Binder edits against a Catenulisporales phosphoribosyltransferase

The target is a phosphoribosyltransferase from Catenulisporales.

Target sequence: MRFRDRTEAGQTLADQLRGMDMHDPVVLALPRGGVPVAVEIAAALHADVDVFVARKVGLPGHEEFGVAAIAEGSDELVLGEGAASYGLDRHELAELAARQQQELRRRVTAYRGDRKLPELAGRDVILVDDGVATGITAEAALKSLRTQRPRRLILAAGACAADSKRRLARIADDVVCATSPRDFVAVGLWYTDFRQVSDQEVLDLLHKAEPTVRKARR

Starting minibinder: LKFTHDPTPREERVAEAIVIEMERDDDDFDEEDAEVNMHFDEDTDIFEATLKYKGKTYKFDYDDDDI

Modelled complex:
């Protein structure tokens, strides 16, 4: 199945998630592509929505080991399979993680400003992306969110590589993919319209999703 | 599909996606007649690709997280 756009994927996911018994749900989008999907889910569930930022991280001087990722709220890099196999220097990794946290905080401020992440403890948390290829950024985000002690941790995505879906199901409580094709290749191939989402589009979508009282005179 | 430089594994995956997009738009697309050049923008994490095929130039952008 191929979606027209991220809005249609979000509507499909919302219908699937309505069938679940939710407790005080909160929707967190992996920017930027996850945001148009997440706002549709949040509207359907009458839930709060915000971003949750994660980044891929290159490993300087160790390019042969592949990539890592880090998410807001975490002290540690999540290593890709190649990097984990070689047991990289813990001091070097800790320094890289600290630098990447600094860059990540700048991105958080760009999207969320002075807003704090909602309290997640005891809530059903839905992490949203437009798709999951390798899943390393989703993995980093899920591991960070787990430390916030949600009641339930759900990953929802439009199109998922089947092996990444299986791997992430060991971390999340549920993984909901609108499609999980055997011939995956790339997320964008599962959308007719997959234009890049701008930072301004992210801000506009989050603003439209805010309760009316918070929108007044900003 | 011909590269202007020796591709990395990730560049090969981007090229695979490009071939599929071209085949969707042109039933007669022959990747043996095409050449691709790629650049990864570290500031945006986007692969920027240019495909030359039968005298025409096509451009593609792929977010690293999507491949």

Every structure and every effect on binding described here is a computed prediction, not a measurement.

The first variant is p.Asp66Lys. In a binder loop, Asp66 lies near the target's similarly charged Asp130, rests against its Val187 and Phe194, and shares a backbone hydrogen bond with Val187. Predicted binding is much stronger, and the variant becomes the running best. Lys66 keeps the backbone bond and forms salt bridges with target Asp129 and Asp130. The likely reason for the gain is that reversing the charge turns repulsion into attraction while preserving the backbone anchor.

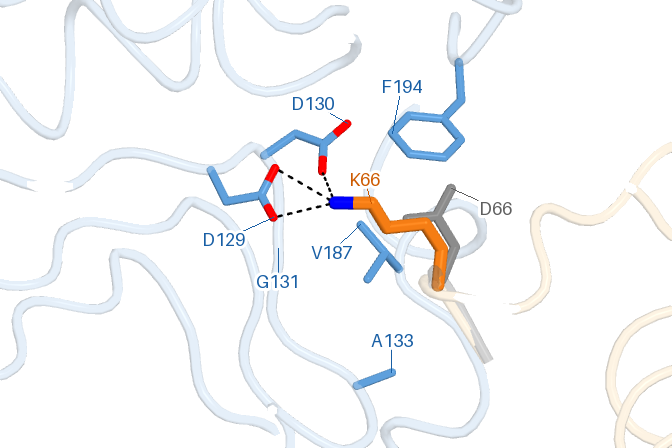
The p.Asp66Lys edit, with the old side chain gray, the new one orange, and target residues, including Asp129, Asp130 and Val187, blue. Each close-up shows one of several predicted models, with close polar atoms joined by dashes; some don't hold up in repeat predictions, and the text doesn't count them.

In the binder's first helix, p.Arg10Lys replaces an arginine that sits near the positive charge of target Lys56. Predicted affinity is essentially unchanged, and the edit is dropped. Lys10 is also close to Lys56, so the swap presumably leaves the electrostatics as they were.

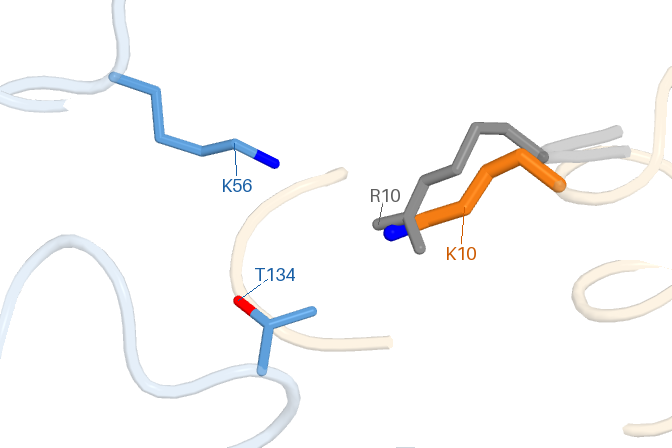
The p.Arg10Lys edit with target Lys56 and Thr134.

The variant p.Glu42Lys + p.Asp64Asn + p.Ile67Val alters binder loops. Glu42 has no stable partner, Asp64 makes a salt bridge and a backbone hydrogen bond with target Lys56, and Ile67 rests on target Ala186. Predicted affinity rises, and all three edits join the running best.

Lys42 now lies against target Glu63, Asn64 touches target Glu64 and hydrogen-bonds to its backbone, and Val67 only grazes the surface around Ala186. Elsewhere, binder Thr8 gains a hydrogen bond to Glu64, binder Arg10 settles against target Glu64 and Phe65, and binder Asp65 stops packing against target Thr137. Shedding negative charge may ease the approach to this acidic target loop, though no single edit can be credited.

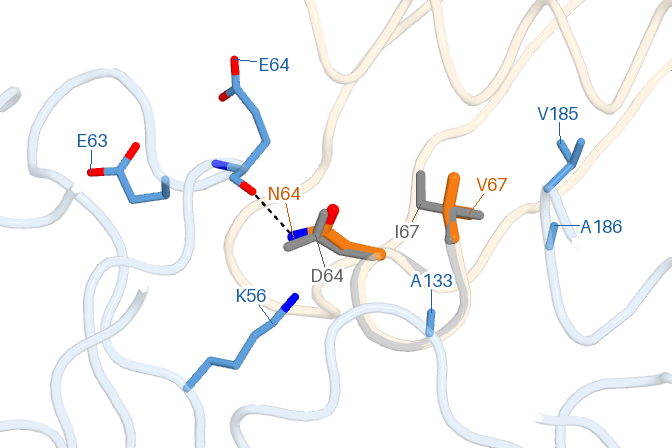
The p.Asp64Asn and p.Ile67Val edits with target residues including Lys56, Glu63, Glu64 and Ala186.

Next comes p.Glu16Leu + p.Glu21Gln + p.Asp41Asn. On the binder helix, Glu16 meets target Val185 and Glu21 meets target Leu189, while Asp41, in the first strand, has no lasting contact. Predicted binding stays about the same, and the running best stands. Leu16 still covers Val185, Gln21 only brushes Leu189, and Asn41 remains unengaged, suggesting that these acidic groups are dispensable.

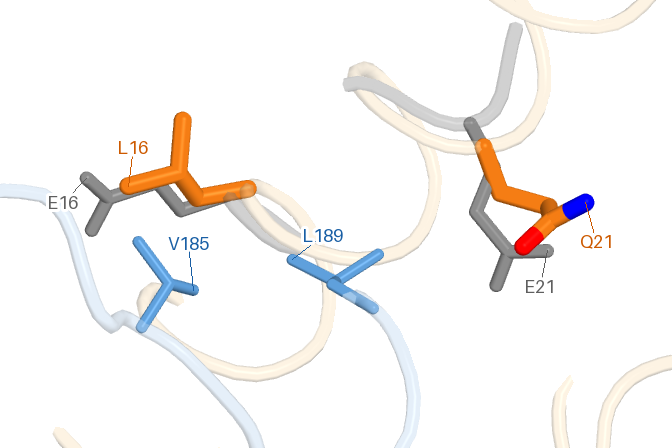
The p.Glu16Leu and p.Glu21Gln edits with target Val185 and Leu189.

The variant p.Glu16Tyr + p.Glu21Asp + p.Arg24Asn changes the same glutamates and another helix residue, Arg24, which leans on target Leu189 and hydrogen-bonds to its backbone, close to the positive target Arg2. Predicted binding is weaker, and the edits are discarded. Tyr16 and Asp21 retain the contacts with Val185 and Leu189, but Asn24 merely grazes Arg2. Binder Glu11 also comes near the like charge of target Glu64, against which binder Asn64 no longer packs. Losing the arginine's hold on Leu189 may contribute, but the combined edits leave the cause open.

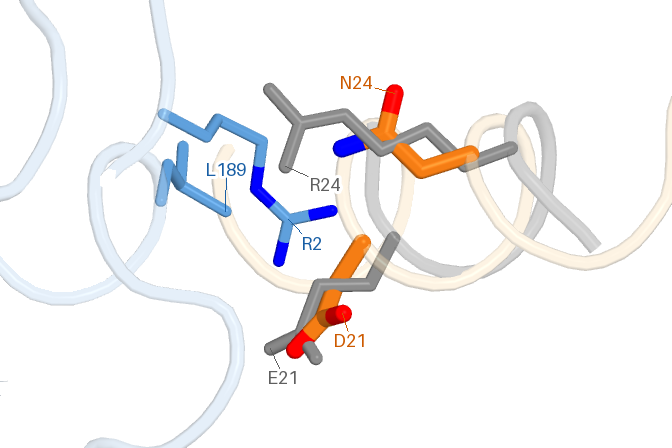
The p.Arg24Asn and p.Glu21Asp edits with target Arg2 and Leu189.

Near the binder's amino terminus, p.Lys2Arg changes a loop residue with no persistent target contact. Predicted affinity holds level, and the edit is not kept. The arginine finds no partner either, which probably explains the indifference.

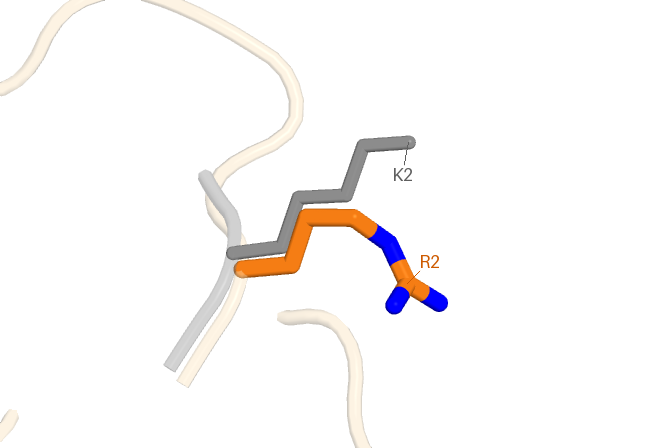
The p.Lys2Arg edit, with no target residue near enough to draw.

In p.Glu12Ala + p.Glu16Lys + p.Glu21Gln, the binder helix loses the unengaged Glu12 and the glutamates lying on target Val185 and Leu189. There is little change in predicted binding, so the running best remains. Ala12 makes no stable contact, Lys16 rests on Val185, Gln21 skims Leu189, and binder Asp65 regains its packing against target Thr137. Position 16 seems to accept either charge, perhaps because the contact uses the side chain's hydrocarbon stem.

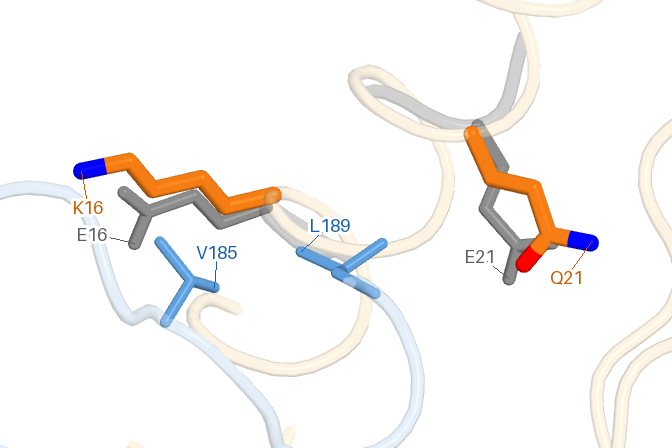
The p.Glu16Lys and p.Glu21Gln edits with target Val185 and Leu189.

The edit p.Tyr53Phe removes a hydroxyl from a residue in the binder's second strand that does not engage the target. Predicted affinity is much as before, and the tyrosine stays. Phe53 is equally uninvolved, so the hydroxyl appears unimportant for recognition.

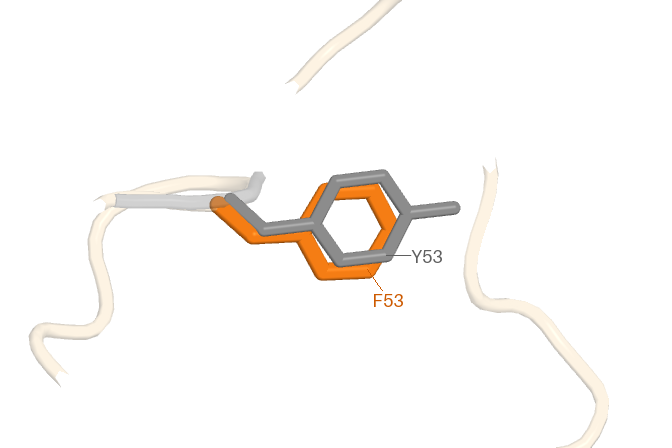
The p.Tyr53Phe edit, with no target residue within drawing range.

On the same strand, p.Phe47Ile replaces an aromatic ring that lies against target Glu64. Predicted affinity falls, and Phe47 is retained. Ile47 has no lasting target contact, and other packing disappears too: binder Arg10 with target Phe65, binder Ile20 with target Val185, and binder Phe40 with target Glu63. These scattered losses suggest that the broad ring helps seat the whole binder in a way the smaller, branched side chain cannot.

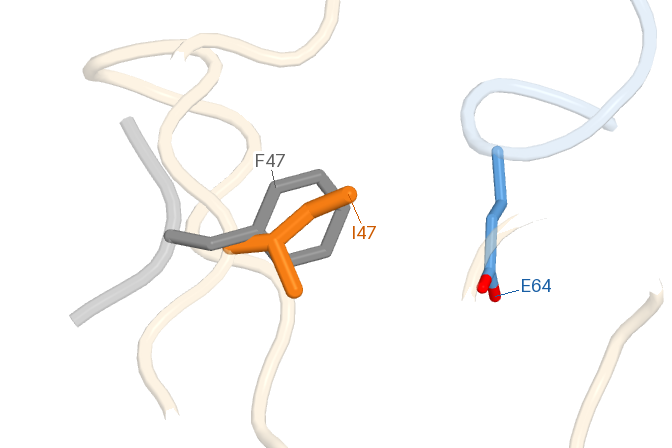
The p.Phe47Ile edit with target Glu64.

Made alone, p.Glu16Leu changes the binder glutamate resting on target Val185. Predicted binding is neither clearly stronger nor weaker, and the edit is left out. Leu16 makes the same contact, so a more hydrophobic side chain apparently adds little here, even opposite a valine.

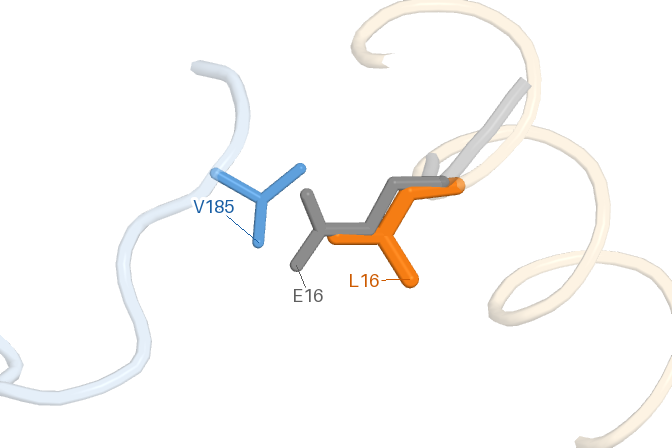
The p.Glu16Leu edit with target Val185.

The variant p.Asp30Asn neutralizes a binder loop residue that has no regular partner on the target. With predicted affinity about the same, the running best is unchanged. Asn30 also lacks a partner. Binder Asp65 again packs against target Thr137, a shift that the contacts at position 30 do not explain.

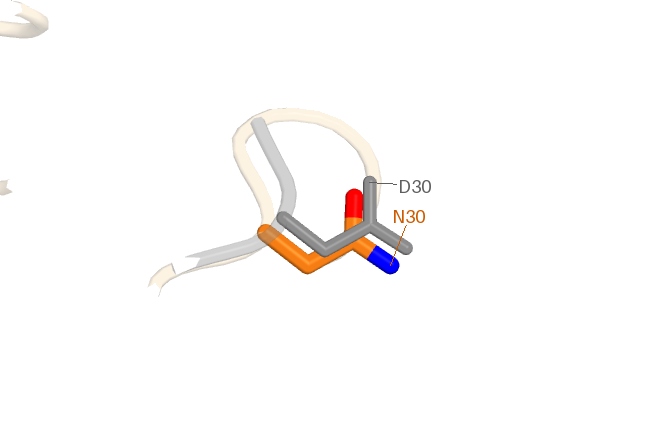
The p.Asp30Asn edit, with no target residue close enough to show.

With p.Arg24Gln, the binder gives up the arginine that hydrogen-bonds to the backbone of target Leu189 and sits near target Arg2. Predicted binding is comparable, and the edit is not adopted. Gln24 hydrogen-bonds to Arg2 instead, while both it and binder Glu21 lose touch with Leu189. Relief of repulsion and the new bond may offset those losses. The arginine's hold on Leu189 thus seems replaceable, and its loss alone need not explain the earlier variant containing Asn24.

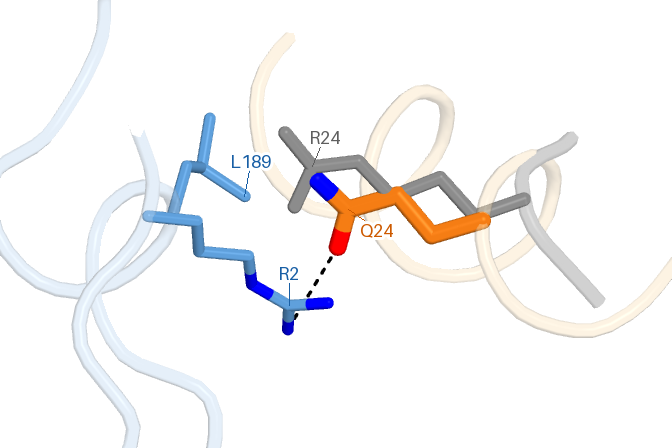
The p.Arg24Gln edit with target Arg2 and Leu189.

In the binder's third strand, p.Asp61Leu replaces an aspartate in glancing contact with target Gln196. Predicted affinity hardly moves, and Asp61 stays. Leucine touches Gln196 just as lightly, probably too lightly for its chemistry to matter.

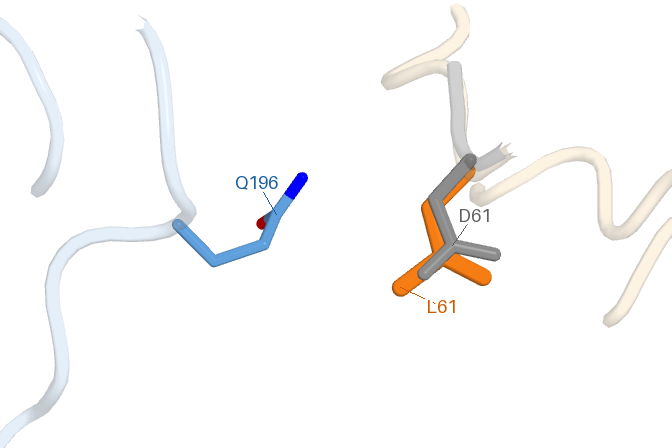
The p.Asp61Leu edit with target Gln196.

The edit p.Thr8Ser takes a methyl group from the binder loop residue that hydrogen-bonds to target Glu64. Predicted binding remains similar, leaving the running best in place. Ser8 only brushes target Glu64 and Phe65, which suggests that the lost hydrogen bond contributes little.

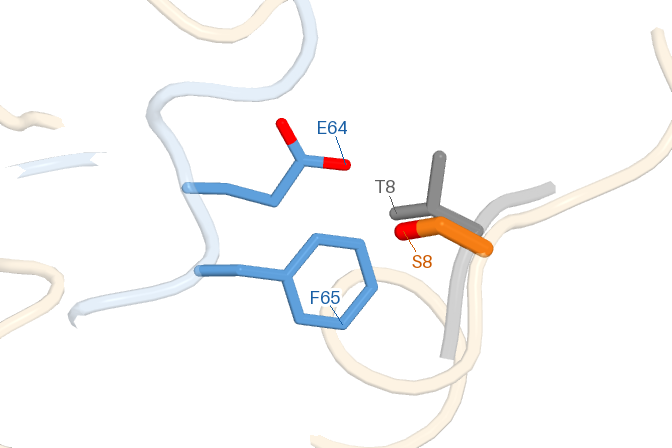
The p.Thr8Ser edit with target Glu64 and Phe65.

The variant p.Asn64Lys changes the binder asparagine that touches target Glu64 and bonds to its backbone. Predicted affinity falls sharply, and the edit is rejected. The binder can no longer be placed reliably on the target, so its new contacts are unknown. Because aspartate here pairs with target Lys56 and asparagine is also accommodated, a long, positive side chain may be repelled by Lys56 or simply fail to fit.

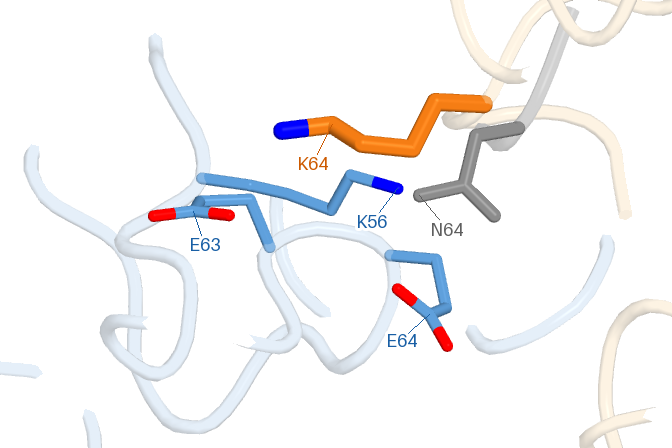
The p.Asn64Lys edit laid onto the earlier design's pose, with target Lys56, Glu63 and Glu64.

In p.Arg10Lys + p.Arg24Tyr + p.Phe47Glu, the binder residues replaced are Arg10, against target Glu64 and Phe65; Arg24, beside target Leu189 and Arg2; and Phe47, against target Glu64. Predicted binding is far weaker, and none of the edits is kept. No trustworthy arrangement of the complex emerges to explain why. Glu47 is a plausible cause, since it removes the ring and would put a negative charge beside Glu64, but the other edits may share responsibility.

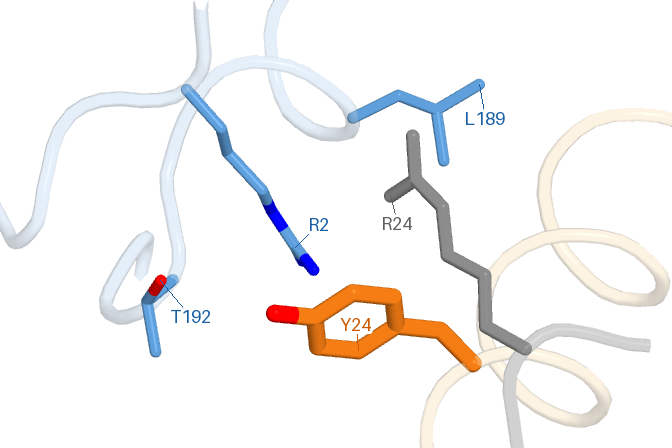
The p.Arg24Tyr edit with target Arg2, Leu189 and Thr192.

The best design overall is p.Glu42Lys + p.Asp64Asn + p.Asp66Lys + p.Ile67Val. Its interface is modelled with confidence, and its predicted binding is much stronger than that of the starting design.

Final sequence: LKFTHDPTPREERVAEAIVIEMERDDDDFDEEDAEVNMHFDKDTDIFEATLKYKGKTYKFDYDNDKV

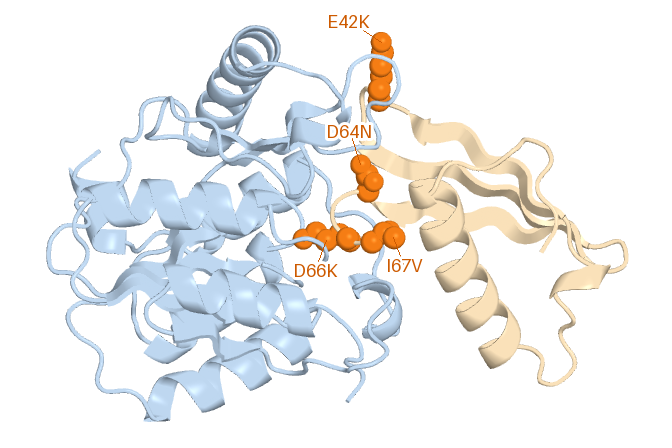
The whole final complex, with the target pale blue, the binder pale orange, and side chains that differ from the start as orange spheres.

The predictions most clearly favor a positive side chain at binder position 66, where lysine pairs with target Asp129 and Asp130 while its backbone bonds to Val187. Facing the target loop of Glu63, Glu64 and Phe65, they favor an aromatic ring at binder position 47 and a compact, neutral asparagine at 64, although the benefit of Asn64 is seen only together with Lys42 and Val67.

The binder helix covers target Val185 and Leu189 using Arg13, Glu16, Ala17, Ile20, Glu21 and Arg24. It tolerates leucine or lysine at 16 and glutamine at 21 or 24, with no predicted gain, and edits confined to positions outside the interface likewise change little. The predictions argue against aspartate at binder position 66, lysine at 64, loss of the ring at 47, and the combination of Tyr16, Asp21 and Asn24.